# Minibinder design against NADH-quinone oxidoreductase subunit C

The target is NADH-quinone oxidoreductase subunit C from Lachnospiraceae bacterium.

Target sequence: MRENYELTVIDCSELAGCALNMRRENARLVQICAVSIPDGYELSYSFAKEYEFINYRIVINENDKVVSIGDIYPGAVFYENEMKELFGVNIESMYLDYNNKLYKIETETPFKK

Starting binder: SLKEAIEKAEQEIQDSLPPNGEVLGALIRTDENGRRFAWIYYKIGKKFFSQLYEIVDDELFPQ

In silico complex, binder last:
Amino acid sequence: MRENYELTVIDCSELAGCALNMRRENARLVQICAVSIPDGYELSYSFAKEYEFINYRIVINENDKVVSIGDIYPGAVFYENEMKELFGVNIESMYLDYNNKLYKIETETPFKK
Amino acid sequence: SLKEAIEKAEQEIQDSLPPNGEVLGALIRTDENGRRFAWIYYKIGKKFFSQLYEIVDDELFPQ
């Protein structure tokens, strides 16, 4: 059985909401990839559900800030650090601020209802 | 409580959305000055949006 492919280009400002939607649908984060382009980067966020492979892509210039999704998908931090170190992508450190709060109230998760 | 305040704001947003609109959840962060904020995210069709609130004494104030 083959996986279904989806690719949707979204605006950078939509990233956090998109990731929340994916987590809410029980999708797994598969990977985050960066590709250099003439004036910036093409960032692709790949998610998987049982039979679907779902991709969101943002196109940014070198000075754009990208919100971290590490408080939604903790595994994202590995890829985000790689993007920062290898490509110089400006990742907003939302995870660091959220971790301080989440650490102090570790029995609560803001996404569970 | 803050949880209750966020749930109320989420419901108010949900009630204001068209039939293809859906509240996704909230994220809390603290800025460099120690001010706390809640971002409530939602979608309408295939597009994603957010509403920003400052958190003061477990209450939400729209920004």

All structures and binding changes here are computed predictions, not measurements.

## Trial 1: K3R, F48Y

Binder Lys3 has no stable target contact, while Phe48 lies against target Glu14, Gly17, Cys18 and Asn21. With these mutations, interaction is predicted to be disfavoured, and the starting design remains the running best.

Tyr48 adds a hydrogen bond to target Asn21, Arg3 grazes target Lys112 and Lys113, and the binder shifts. Taking the new hydroxyl out of water may cost more than its bond returns.

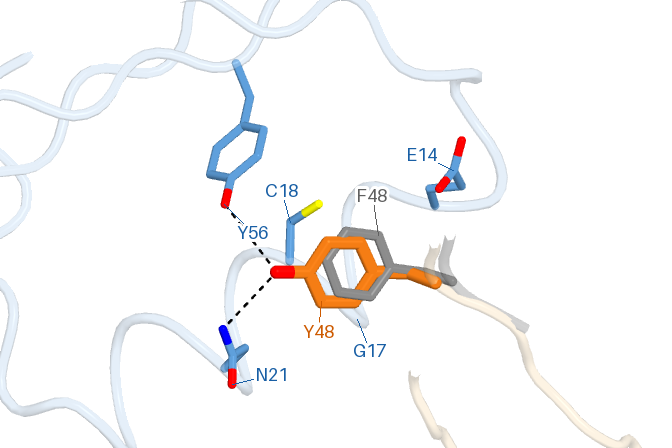
F48Y, with the old side chain gray, the new one orange, and target residues including Glu14 and Asn21 blue. Only one of the repeated predictions is pictured each time, with dashes for its possible hydrogen bonds; the text follows the consensus of the predictions, so the two can differ.

## Trial 2: E10L, R36K, F48Y

Binder Glu10 forms a salt bridge with target Lys113, Arg36 has no lasting contact, and Phe48 meets the target helix around Gly17. The variant is predicted to underperform the running best.

Leu10 loses the bridge, Lys36 stays uninvolved, and Tyr48 hydrogen-bonds to target Asn21 and Tyr56 in a shifted pose. Either the lost charge pair or the tyrosine could be responsible.

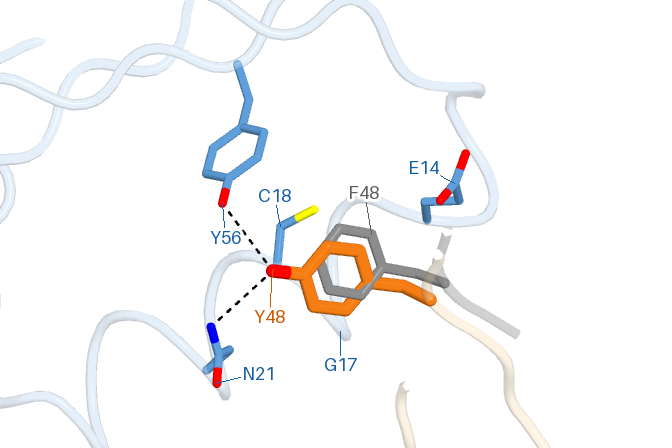
F48Y beside target Glu14, Asn21 and Tyr56.

## Trial 3: A26V, I28F

Neither Ala26 nor Ile28, on the binder's first strand, consistently touches the target. Following these mutations, the target is predicted to be bound far better, and both are carried forward.

The binder repositions. Phe28 rests against target Tyr95, Leu96 and Asp97, with a backbone-to-backbone hydrogen bond to Tyr95, while Val26 brushes Tyr95 and Leu96. Binder Leu27 gains contact with target Leu96, and binder Arg29 with target Glu92. The broad ring plausibly anchors the strand along this loop, and valine favours strand geometry, but their contributions cannot be separated.

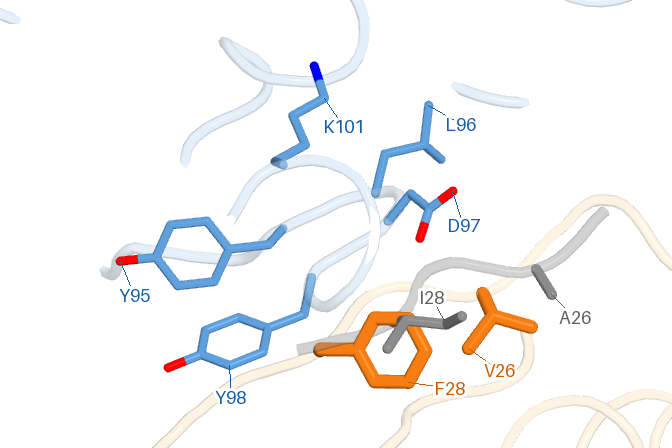
I28F and A26V beside target Tyr95, Leu96 and Asp97.

## Trial 4: L24E, R29K, T30V

Binder Leu24 touches target Gly17, Asn21 and Arg24. Binder Arg29 pairs with target Glu92 and touches Met94, while the binder's Thr30 has no regular partner. This mutant is expected to bind far less avidly than the running best.

No reliable pose emerges. Putting a carboxylate in leucine's packing site is one possible cause, and losing arginine's reach is another.

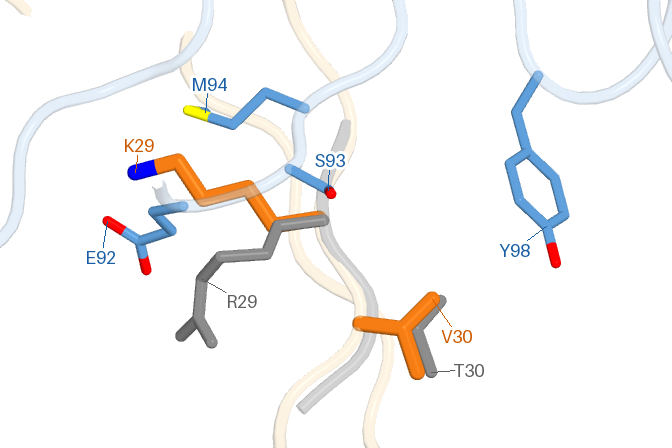
R29K and T30V overlaid on the earlier pose, near target Glu92 and Met94.

## Trial 5: E22D, K43L, K47R

Binder Glu22 forms a salt bridge with target Arg24, Lys43 hydrogen-bonds to target Asn21, and Lys47 just reaches target Glu14. The variant's predicted grip tightens, and all three mutations join the running best.

Asp22 keeps its bridge, Leu43 meets target Asn21 without the hydrogen bond, and Arg47 forms a salt bridge with target Glu14. The firmer charge pair or the nonpolar packing may explain the gain.

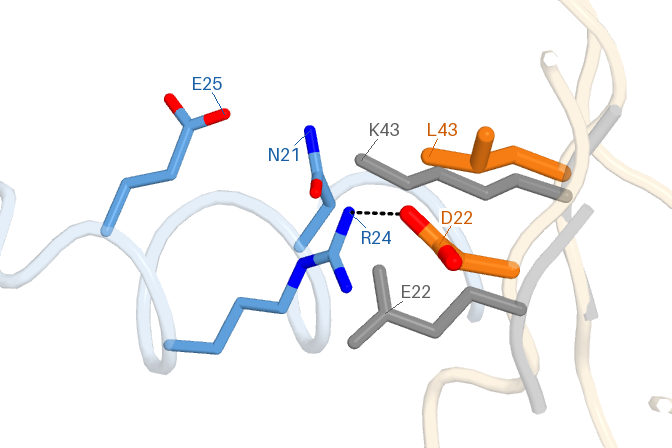
K43L and E22D beside target Asn21, Arg24 and Glu25.

## Trial 6: L24I, F28M, L43F

Binder Leu24 sits against target Gly17, Leu20, Asn21 and Arg24, Phe28 holds the target's Tyr95 loop, and Leu43 touches target Asn21. Introducing these mutations is predicted to lower binding sharply.

Ile24 keeps only target Leu20 and Asn21, and Phe43 scarcely meets Asn21. The binder moves, leaving Met28 skimming target Lys104 and Glu106. Binder Leu27 trades target Met94 and Leu96 for Leu20 and Ile105. Letting go of the loop probably outweighs the new contacts.

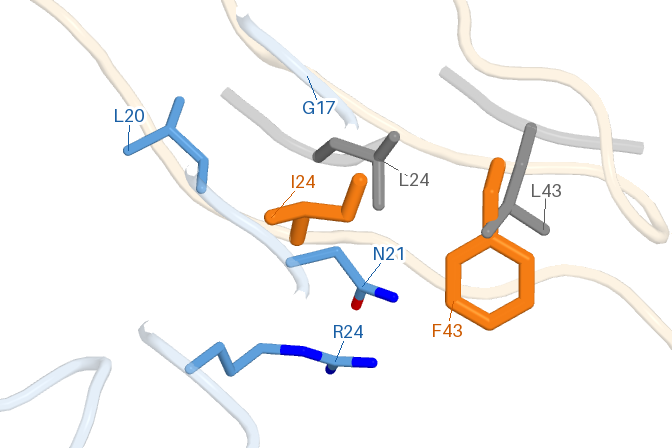
L24I and L43F beside target Gly17, Leu20, Asn21 and Arg24.

## Trial 7: R47K, F48Y, P62L

Binder Arg47 pairs with target Glu14, Phe48 covers the same helix, and Pro62 has no stable contact. With these mutations, the modelled interaction is disfavoured.

Lys47 retains the salt bridge, Leu62 stays uninvolved, and Tyr48 again hydrogen-bonds to target Asn21. The contacts do not explain the decline, though tyrosine is a recurring suspect.

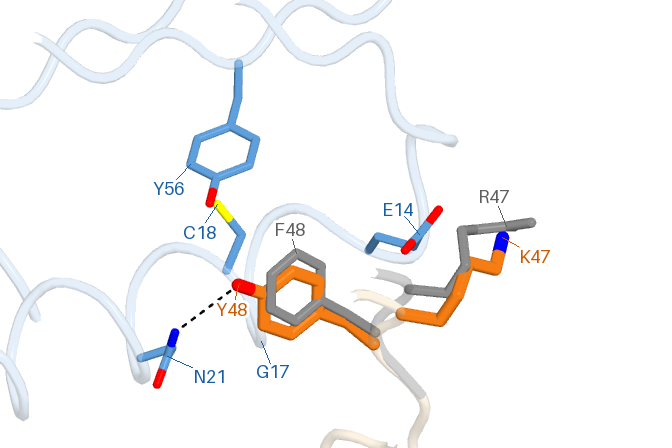
F48Y and R47K beside target Glu14, Cys18 and Asn21.

## Trial 8: R29F, R36N

Binder Arg29 engages target Glu92 and Met94, whereas binder Arg36 has no steady partner. The variant is predicted to underperform the running best by a wide margin.

It cannot be placed with confidence. Phenylalanine cannot form the salt bridge to target Glu92, a likely cost, although Asn36 might also unsettle the binder's sheet.

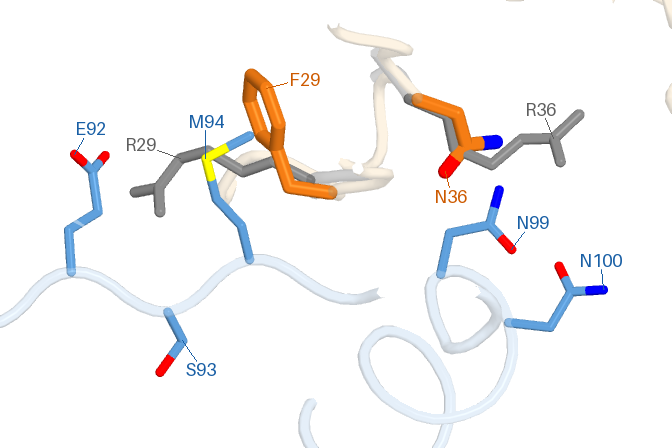
R29F and R36N overlaid on the earlier pose, near target Glu92 and Met94.

## Trial 9: D22I, L24E, F28Y

Binder Asp22 pairs with target Arg24, Leu24 lies along that helix, and Phe28 contacts target Tyr95 to Asp97. Following these mutations, the target is expected to be bound far worse.

The binding mode is uncertain. A lost salt bridge, a charge in a packing site and an extra hydroxyl at the loop could each contribute.

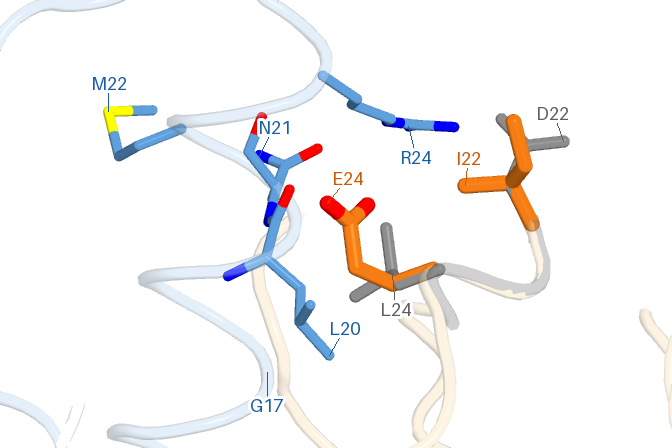
L24E and D22I overlaid on the earlier pose, near target Leu20 and Arg24.

## Trial 10: L27I, W39R

Binder Leu27 nestles among target Ile72, Met94 and Leu96, and binder Trp39 also touches Met94. This mutant is predicted to bind much less avidly than the running best.

No dependable complex results. This hydrophobic patch probably suits arginine poorly, and isoleucine's branching may fit less well than leucine's.

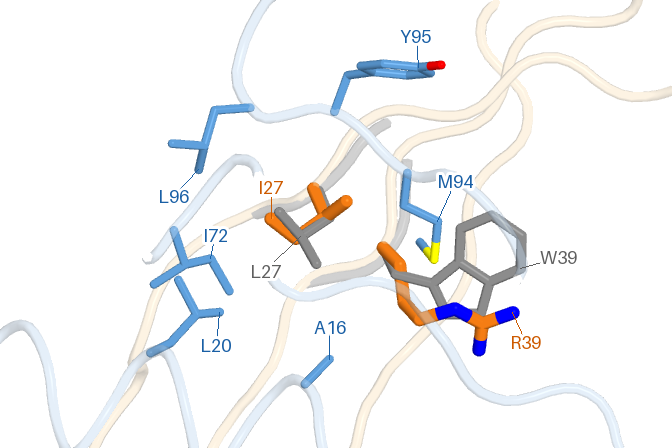
L27I and W39R overlaid on the earlier pose, near target Ile72, Met94 and Leu96.

## Trial 11: R29Y, F48Y

Binder Arg29 contacts target Glu92 and Met94, and Phe48 spans the target helix from Glu14 to Asn21. The variant's computed grip loosens.

Tyr29 keeps target Met94 but loses Glu92, while Tyr48 hydrogen-bonds to target Asn21 and Tyr56. Those bonds apparently do not make up for the missing salt bridge.

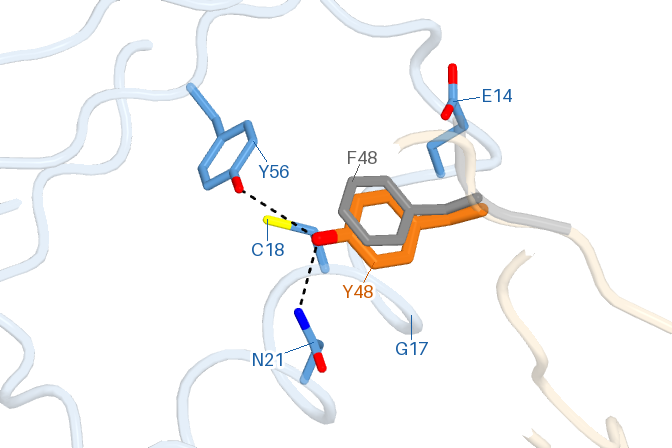
F48Y beside target Gly17, Asn21 and Tyr56.

## Trial 12: L24A, F28M

Binder Leu24 covers the target helix around Leu20, and Phe28 covers the target's Tyr95 loop. Introducing this pair is predicted to lower binding greatly.

The pose is unresolved. Alanine offers little surface and methionine lacks a rigid ring, so both contact patches may weaken together.

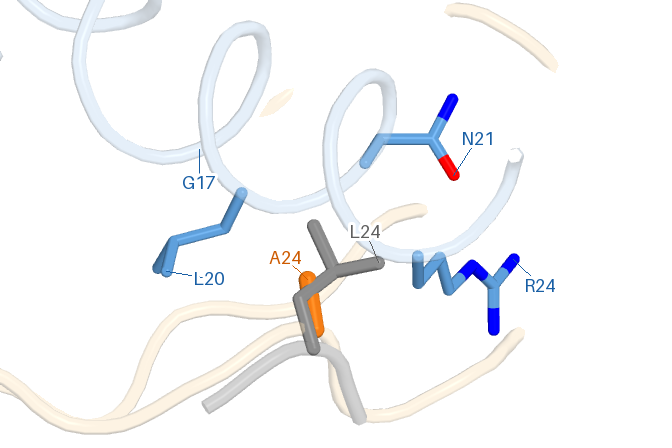
L24A overlaid on the earlier pose, near target Gly17, Leu20 and Asn21.

## Trial 13: D22E, L27W, R36T

Binder Asp22 pairs with target Arg24, Leu27 contacts target Ile72, Met94 and Leu96, and binder Arg36 lacks a consistent contact. In this variant, interaction is predicted to be strongly disfavoured.

No trustworthy placement appears. Since Glu22 makes the same bridge in earlier designs, crowding by Trp27 seems a likelier cause, though Thr36 is not excluded.

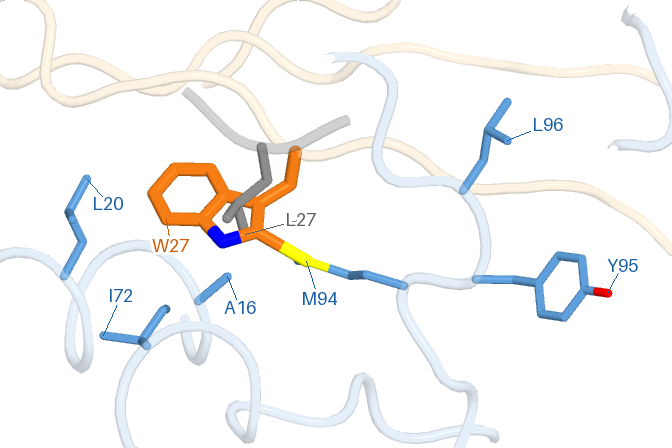
L27W beside target Ile72, Met94 and Leu96.

## Trial 14: L24D, R29H

Binder Leu24 rests on the target helix, and Arg29 pairs with target Glu92. The variant is predicted to fall far short of the running best.

Its contacts cannot be assigned reliably. Short, charged aspartate is probably a poor substitute for leucine, and mostly neutral histidine is unlikely to preserve the salt bridge.

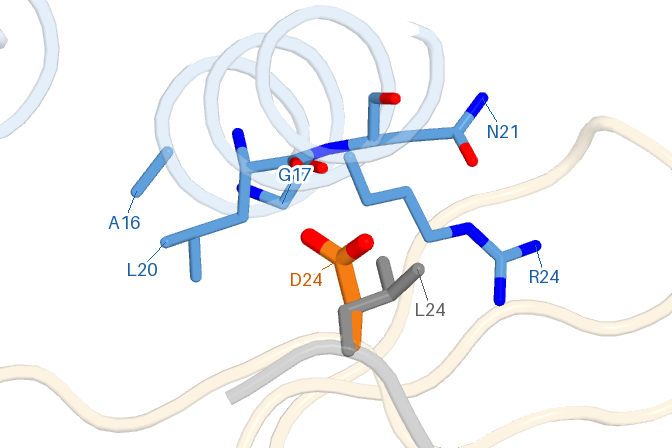
L24D overlaid on the earlier pose, near target Leu20, Asn21 and Arg24.

## Trial 15: F28I, R29M

Binder Phe28 and Arg29 together contact the target loop from Glu92 to Asp97. Following these mutations, the target is predicted to be bound much worse.

The binder finds no clear position. Removing both the ring and the positive charge probably leaves too little to hold the loop.

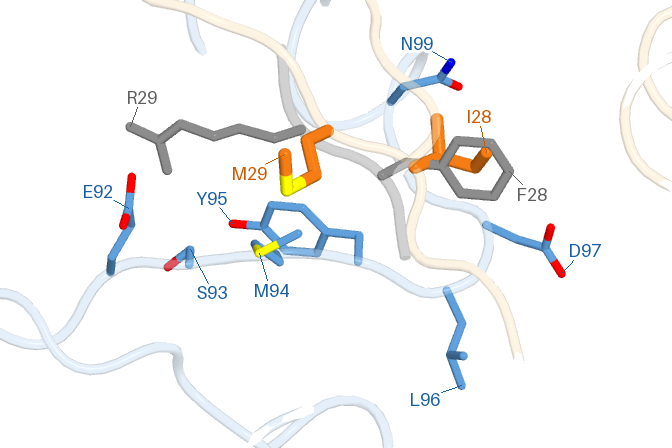
F28I and R29M overlaid on the earlier pose, near target Glu92, Tyr95 and Asp97.

## Trial 16: R29N, Y41F, I55F

Binder Arg29 pairs with target Glu92, Tyr41 touches target Ala16, Gly17 and Leu20, and binder Ile55 has no persistent contact. This mutant is expected to bind far less avidly than the running best.

No convincing arrangement emerges. Losing the salt bridge would fit the other replacements of Arg29, but either phenylalanine could also matter.

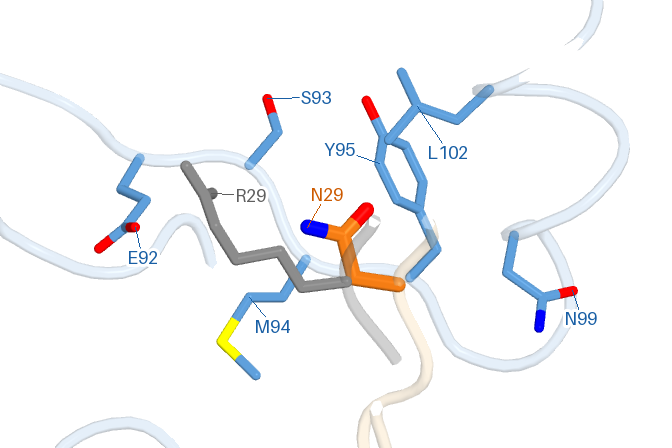
R29N overlaid on the earlier pose, near target Glu92, Ser93 and Met94.

## Trial 17: L24M, F28E, L43T

Binder Leu24 and Leu43 meet the target helix around Asn21, and Phe28 lies against target Tyr95 to Asp97. The variant's modelled grip loosens drastically.

The pose is again uncertain. Glu28 gives up aromatic packing and may repel target Asp97, while flexible Met24 and smaller Thr43 may cover the helix less well.

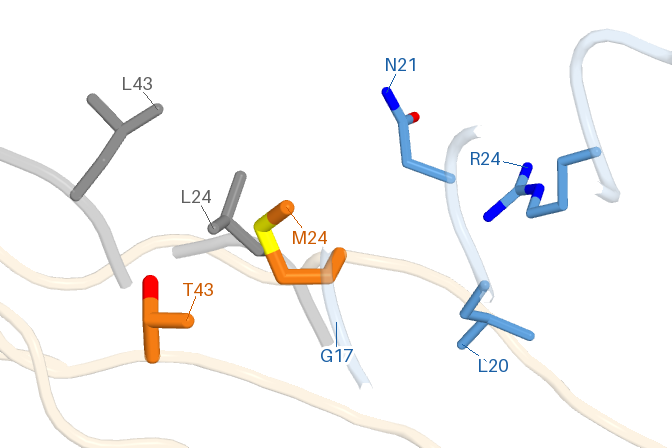
L24M and L43T beside target Leu20, Asn21 and Arg24.

## The overall best design

The trial 5 design is the overall best. It carries E22D, A26V, I28F, K43L and K47R, has a confidently modelled interface, and is predicted to bind far better than the start.

Final binder: SLKEAIEKAEQEIQDSLPPNGDVLGVLFRTDENGRRFAWIYYLIGKRFFSQLYEIVDDELFPQ

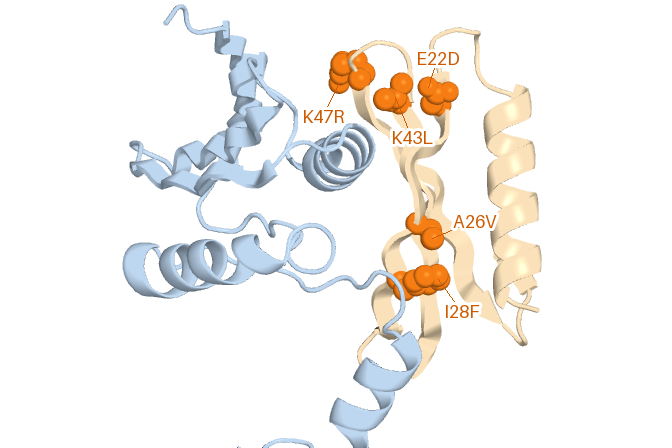
The final complex, with the target pale blue, the binder pale orange, and side chains that differ from the start as orange spheres.

## What this target wants from a binder

The predictions favour a sheet that holds both a loop and a helix of the target. At the loop, they favour aromatic binder Phe28, accompanied by Val26, against target Tyr95 to Asp97, and a long, positive Arg29 opposite target Glu92. Hydrophobic binder Leu27 and Trp39 cover the patch around target Met94.

Along the helix, they favour largely nonpolar packing by binder Leu24, Tyr41, Leu43 and Phe48. Complementary charges flank it: binder Asp22 with target Arg24, and binder Arg47 with target Glu14.

The changes to avoid are tyrosine at binder position 48, despite its extra hydrogen bonding, acidic or tiny residues at 24, reshaping 27, charge at 28 or 39, and replacing Phe28 or Arg29. Every trial combines mutations, so these preferences for individual positions remain inferences.